The binder covers a surface of a flowering-plant glutaredoxin made of the N-terminal helix, which mixes hydrophobic side chains with lysines, and a more polar patch formed by another helix and nearby loops.

Target sequence: MGSFLSSTKKIKQGKDMAIEKTKKLSTAAPVVVFSKTYCGYSKRVKQLLTQLGASFKVVELDEQTDIQGALAEWTSQSTVPNVFIGGKHIGGCDTVMDKHQRGVLLPLLTDAGALANSSA

The starting design is a helical minibinder of 85 residues: SEEAAEDAFRIYRLLNQLVDIALRFLEEPVSPEEIRRMKETVDRMAREVRERAARRDDPELRKFAEAFLELYREFDRAVREKLAQ

A model of the two together, with the target as the first chain:
Amino acid sequence: MGSFLSSTKKIKQGKDMAIEKTKKLSTAAPVVVFSKTYCGYSKRVKQLLTQLGASFKVVELDEQTDIQGALAEWTSQSTVPNVFIGGKHIGGCDTVMDKHQRGVLLPLLTDAGALANSSA
Amino acid sequence: SEEAAEDAFRIYRLLNQLVDIALRFLEEPVSPEEIRRMKETVDRMAREVRERAARRDDPELRKFAEAFLELYREFDRAVREKLAQ
């Protein structure tokens, strides 16, 4: 019974630490893209942000299962790309493309400080 | 693959749910009736973990499944001991 409690608490502590690490990563830049190197949808989001001149950080999850799990639990989104702008969870590729098409993405990027002199 | 990622994510969520159930069982007063409901829930979770892990030969999926099943065995043993008292 004692080793059961101890191991259970250790798993809980590891989960909590992974969530806190993931939250810190999500605010590490004006735009943070959680991605996988082989994912075409992630590539499309990176290409759009590059085209718009946005400053963004990529976190590749290929072998980081603790961060993958924490993102999924914290944001309720299990897929990549998983995009944060100004520390706020935006969503995946479809969400980012929709916001761009609707003219909302550039204001979000501006408000987050991801675009130099973009208010003109 | 996306299917492997979805299975791994689901097993990870089930592991977290099992951790929460186990902590309640260990640290809070629970009636025998509550314990039986917990066991029923956890047994269903274990069946899902085994099913998803069997779908493909993926090392990370297997690692998560083994972590779940190890904790599941401890929980099941502890439940049997408590209900025998």

All structures and binding outcomes here are computer predictions, with nothing measured. Each mutant is made from and compared with the reference, the best design so far. Substitutions always refer to the binder.

Problem: What does Leu26Ile do to the starting design?

Solution: Predicted affinity decreases. Leu26, in the binder's first helix, lies against target Met1, Phe4 and Leu5. The mutant cannot be placed reliably on the target, so its contacts are unknown. Since isoleucine is also hydrophobic, shape probably matters here.

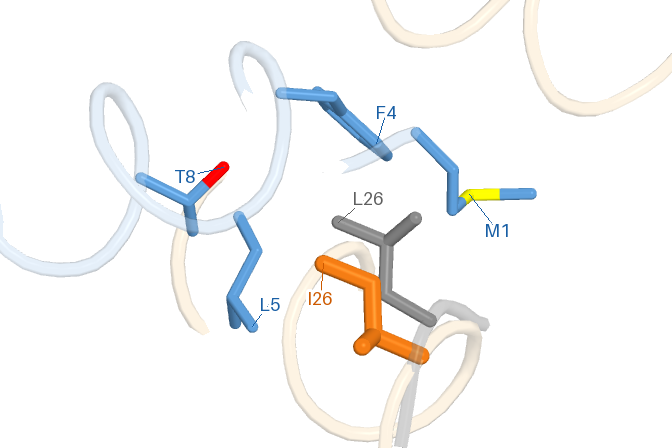
Leu26Ile beside target Met1, Phe4, Leu5 and Thr8, with the old side chain gray, the new one orange and target residues blue. Here and below, any dashes link polar atoms that lie close in one sampled model; a bond that most other predictions lack is treated as absent in the text.

Problem: How does Leu26Lys fare?

Solution: Predicted affinity decreases sharply, again with no dependable bound arrangement. A charged amine is probably costly to place among the nonpolar target side chains that leucine touches.

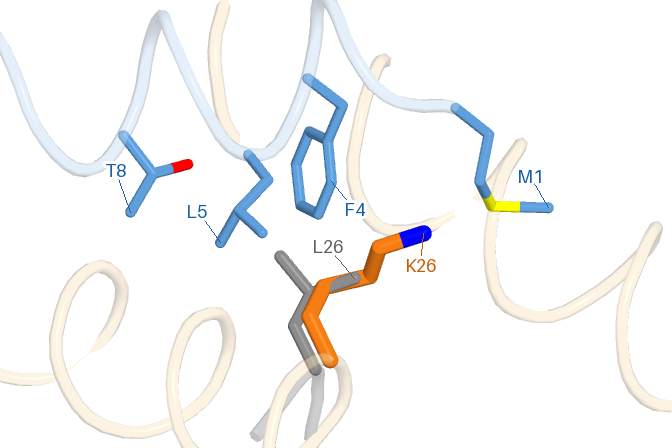
Leu26Lys with target Met1, Phe4, Leu5 and Thr8.

Problem: What follows from Glu2Met/Leu23Tyr, both in the first helix?

Solution: Predicted affinity is essentially unchanged, and the reference stays. Binder Glu2 only grazes target Tyr41, whereas methionine rests on target Tyr38. Tyrosine at 23 meets target Thr8 and Lys12, as leucine does. Elsewhere, binder Tyr12 gains contacts, Phe9 changes partners and Asn16 loses a hydrogen bond, so gains and losses may cancel.

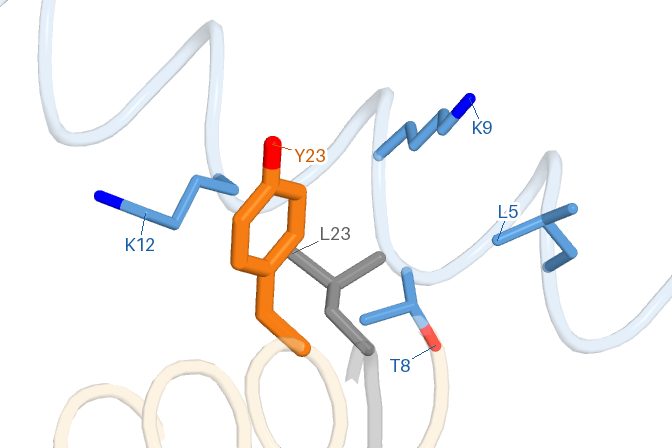
Leu23Tyr near target Leu5, Thr8, Lys9 and Lys12.

Problem: What is the effect of Asn16Ile, midway along the first helix?

Solution: Predicted affinity increases greatly, and this mutant becomes the reference. Asparagine touches target Lys15 and hydrogen-bonds to target Glu73; isoleucine keeps only the Lys15 contact. A lysine has a long hydrocarbon stem, which may favor a nonpolar neighbor. The helix may also settle differently: binder Phe9 gains target Gln68 and binder Tyr12 gains target Thr65 and Asp66, although binder Asp20 loses its salt bridge to target Lys12.

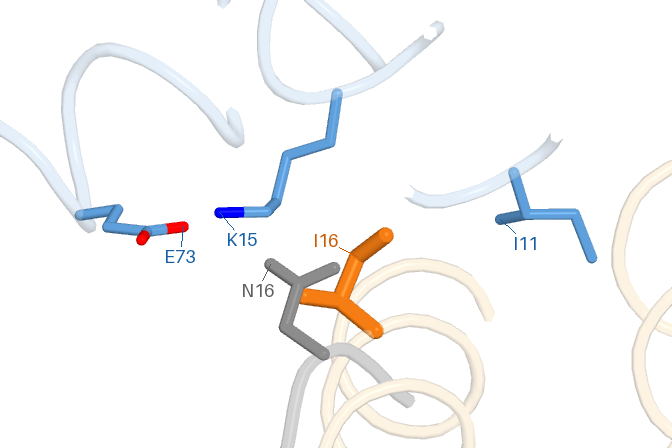
Asn16Ile with target Ile11, Lys15 and Glu73.

Problem: How does Phe9Arg/Glu27Asn compare with this reference?

Solution: There is a large decrease in predicted affinity. Binder Phe9 lies on target Thr65, Gln68 and Ser78. Arginine touches and hydrogen-bonds to Gln68 but brings its positive charge near target Lys36. Farther along the first helix, asparagine gives up Glu27's contact with target Leu5 and salt bridge to target Lys9. Either substitution could be responsible.

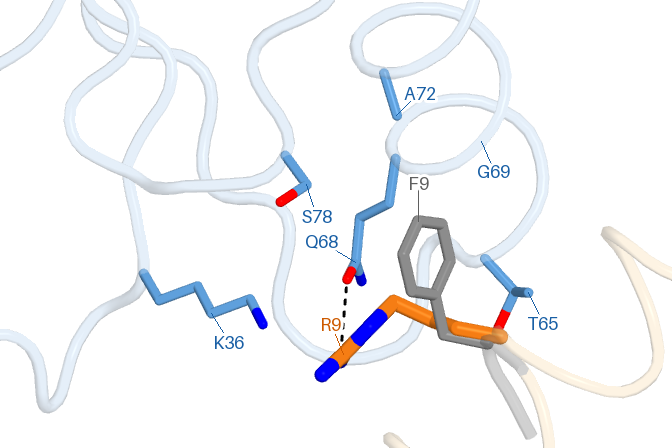
Phe9Arg among target Lys36, Thr65, Gln68 and Ser78.

Problem: What happens with Phe9Val alone?

Solution: Predicted affinity decreases. Valine still touches target Thr65 and Gln68 but not Ser78, suggesting that the broad aromatic ring covers this patch better.

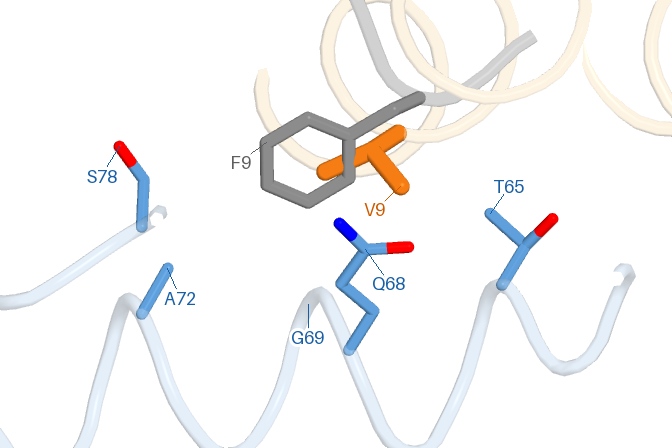
Phe9Val facing target Thr65, Gln68 and Ser78.

Problem: What does Leu26Glu do?

Solution: It decreases predicted affinity steeply. Glutamate keeps leucine's partners in this reference, target Phe4 and Leu5, but its carboxylate probably pays for shedding water beside them. Binder Phe25, Glu27 and Leu71 also lose their contacts with target Phe4, Leu5 and Thr8, respectively.

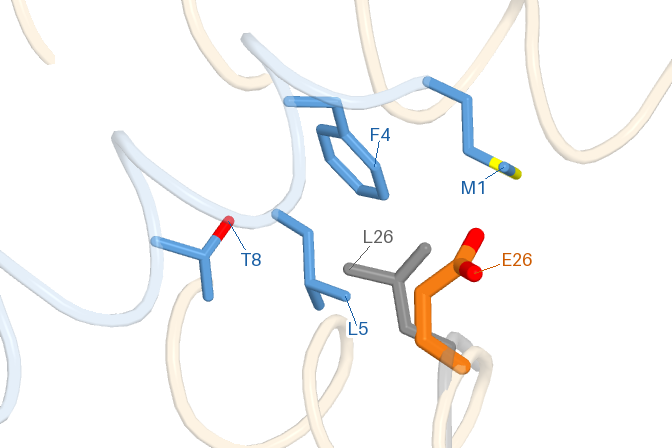
Leu26Glu beside target Met1, Phe4, Leu5 and Thr8.

Problem: And Leu26Tyr?

Solution: The decrease in predicted affinity is again large. Tyrosine reaches target Met1 and Leu5 but leaves Phe4, and the same surrounding contacts disappear as with glutamate. Together, the substitutions at 26 suggest a site that needs both leucine's shape and its nonpolar character.

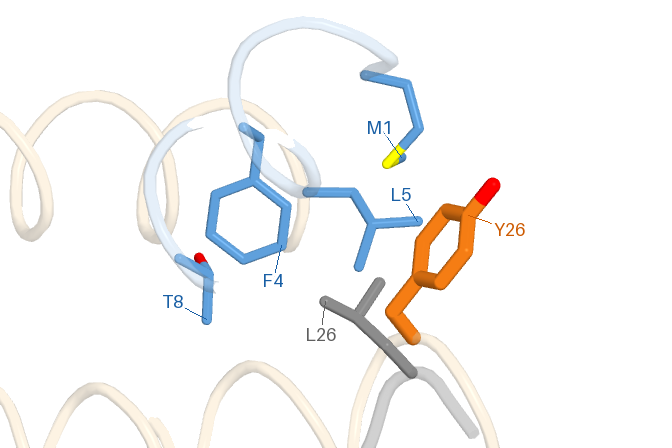
Leu26Tyr with target Met1, Phe4, Leu5 and Thr8.

Problem: How does Glu60Asn, in the binder's third helix, fare?

Solution: Predicted affinity increases, and the substitution is carried forward. Both side chains hydrogen-bond to target Thr65, while glutamate also lies against target Glu63. Removing a negative charge beside that acidic residue plausibly relieves repulsion.

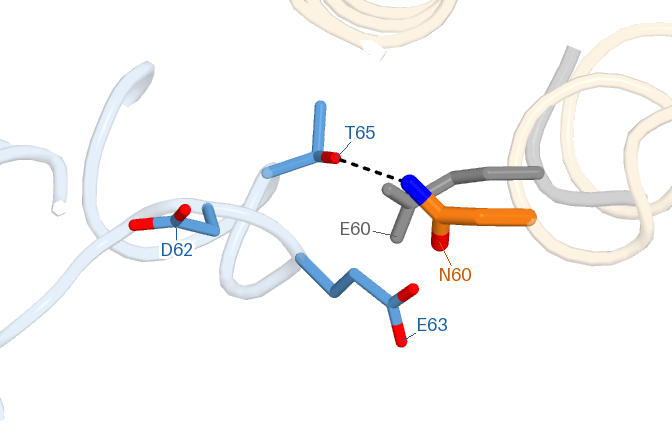
Glu60Asn near target Asp62, Glu63 and Thr65.

Problem: What comes of Phe9Val/Leu71Phe?

Solution: Predicted affinity decreases greatly. Valine retains contact with target Thr65 and Gln68. In the third helix, phenylalanine adds target Thr8 and Ile11 to leucine's contact with Phe4. Despite some gains elsewhere, target Phe4 loses its contact with binder Phe25 and its backbone hydrogen bond to binder Glu74. The new ring may crowd this region, but Phe9Val is unfavorable alone, so the share due to Leu71Phe is unclear.

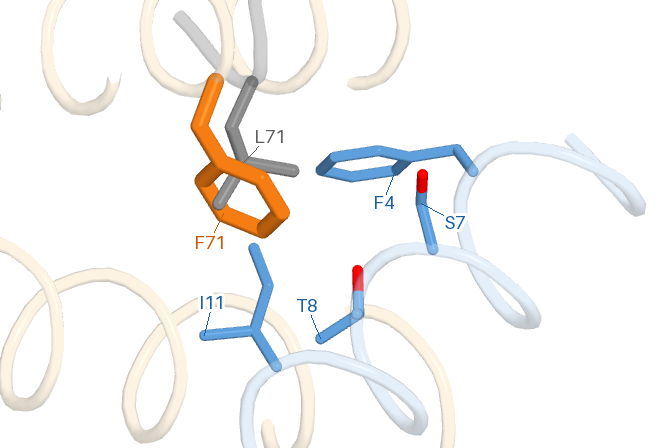
Leu71Phe beside target Phe4, Ser7, Thr8 and Ile11.

Problem: What is the effect of Ala5Ser/Val19Ala, in the first helix?

Solution: An increase in predicted affinity makes this the new reference. Binder Ala5 hardly reaches the target's loops, whereas serine hydrogen-bonds to their Lys36 and to the Asp62 backbone, and nestles against Tyr38 and Asp62. Alanine at 19 keeps target Ile11 and Lys12 but releases Thr8. Binder Asp20 regains its salt bridge and binder Glu74 bonds to target Ser3, though binder Asp58 approaches the like-charged target Glu63. Serine's hydroxyl is a plausible contributor, but neither substitution is tested alone.

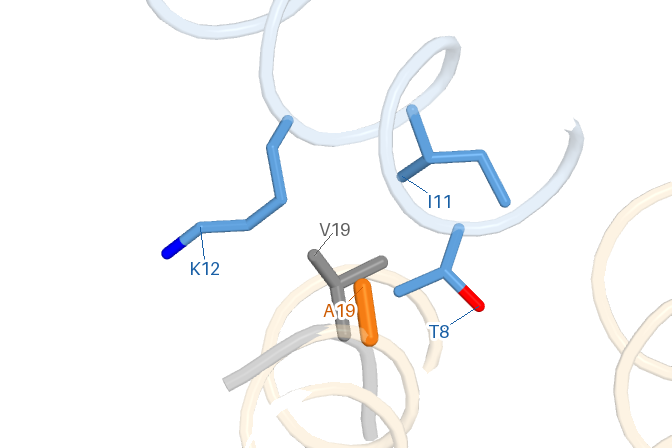
Val19Ala with target Thr8, Ile11 and Lys12.

Problem: How does Ile16Tyr compare?

Solution: Predicted affinity decreases. Tyrosine keeps target Lys15 and adds both packing and a backbone hydrogen bond with target Ile11, while binder Phe9 loses target Ser78 and binder Glu74 loses target Ser3. These mixed changes do not clearly explain the result. Isoleucine's advantage over both asparagine and tyrosine suggests a preference for a compact nonpolar side chain.

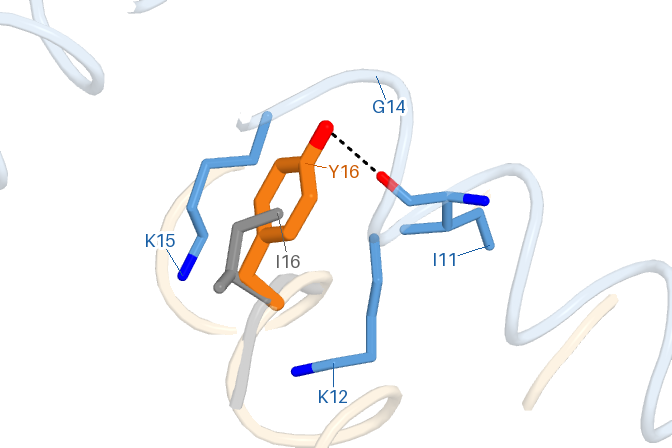
Ile16Tyr near target Ile11, Lys12, Gly14 and Lys15.

Problem: What does Leu23Gln do?

Solution: Predicted affinity holds about level, so leucine stays. Packing against target Thr8 is exchanged for a hydrogen bond to target Lys12, apparently an even trade.

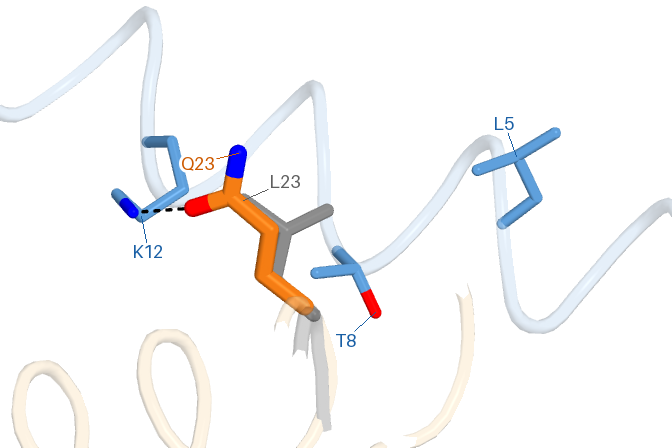
Leu23Gln beside target Leu5, Thr8 and Lys12.

Problem: What happens with Glu74Tyr, in the third helix?

Solution: Little changes in predicted affinity, and the reference stands. Glutamate hydrogen-bonds to target Ser3, Ser7 and the Phe4 backbone. Tyrosine lies against the same residues, and its ring surface may compensate for the lost bonds.

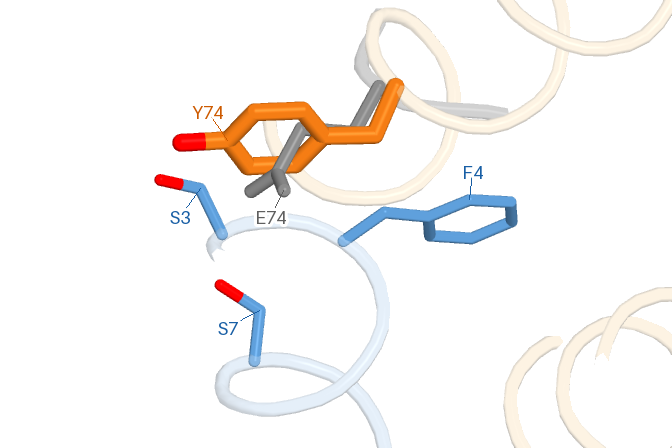
Glu74Tyr with target Ser3, Phe4 and Ser7.

Problem: How does Phe9Ser/Glu74Val fare?

Solution: Predicted affinity decreases sharply. Where phenylalanine rests on target Gln68 and Ser78, serine merely brushes Thr65 and Gln68. Valine touches target Phe4 but offers neither glutamate's hydrogen bonds nor tyrosine's reach. Binder Ser5 also loses target Asp62. Both ends of the interface seem to loosen, though their contributions cannot be separated.

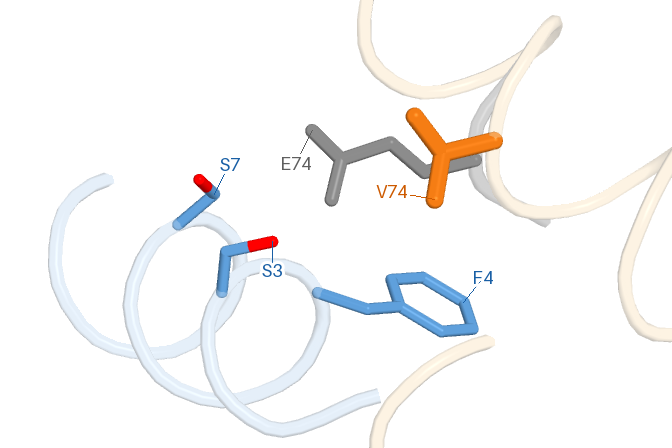
Glu74Val facing target Ser3, Phe4 and Ser7.

Problem: What follows from Ser5Ala/Phe9Val?

Solution: The pair greatly decreases predicted affinity. Alanine forfeits serine's hydrogen bonds to target Lys36 and Asp62, and valine keeps target Gln68 but loses Ser78. Binder Glu74 also loses its bonds to target Ser3 and Ser7. The decrease exceeds that of Phe9Val alone, hinting that Ser5 matters, although the references differ.

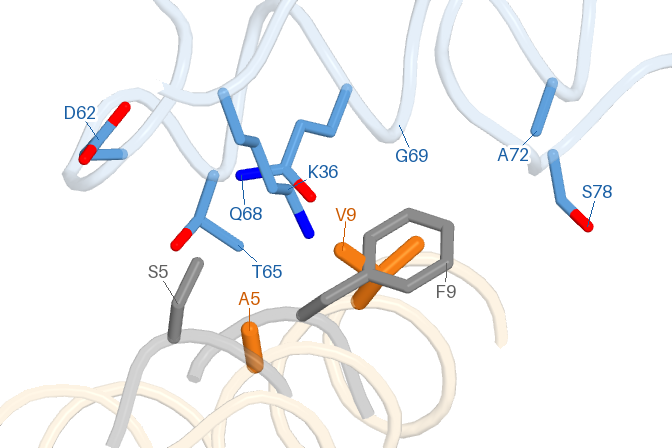
Ser5Ala/Phe9Val among target Lys36, Asp62, Gln68 and Ser78.

The best design carries Ala5Ser/Asn16Ile/Val19Ala/Glu60Asn, with a confidently modelled interface and much higher predicted affinity than the start.

Its sequence: SEEASEDAFRIYRLLIQLADIALRFLEEPVSPEEIRRMKETVDRMAREVRERAARRDDPNLRKFAEAFLELYREFDRAVREKLAQ

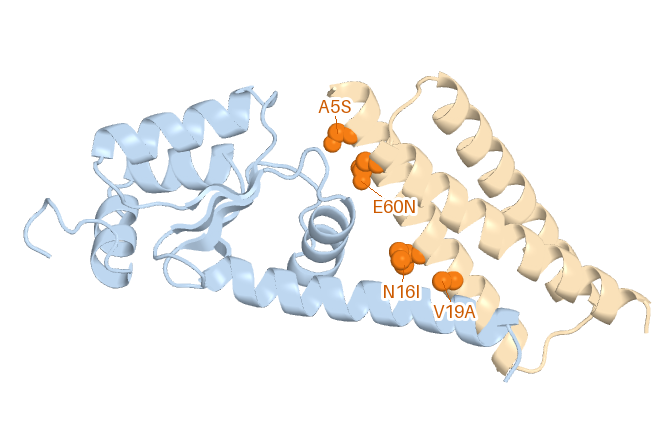
The final complex, with the target pale blue, the binder pale orange and the side chains of Ala5Ser/Asn16Ile/Val19Ala/Glu60Asn as orange spheres.

Against the target's N-terminal helix, the predictions favor a largely nonpolar binder face: leucine at 26 on target Phe4 and Leu5, with binder Phe25, Leu71 and Phe75 also around Phe4, and isoleucine at 16 against target Lys15. Binder position 23 is tolerant, and 74 accepts either hydrogen-bonding glutamate or a broad tyrosine.

Over the polar patch, they favor phenylalanine at binder position 9 against target Gln68 and Ser78, neutral asparagine at 60 bonding to target Thr65, and serine at 5 bonding to target Lys36 and Asp62, introduced together with alanine at 19. They argue against charged, aromatic or beta-branched side chains at 26, asparagine or tyrosine at 16, a small residue at 9, and a negative charge at 60.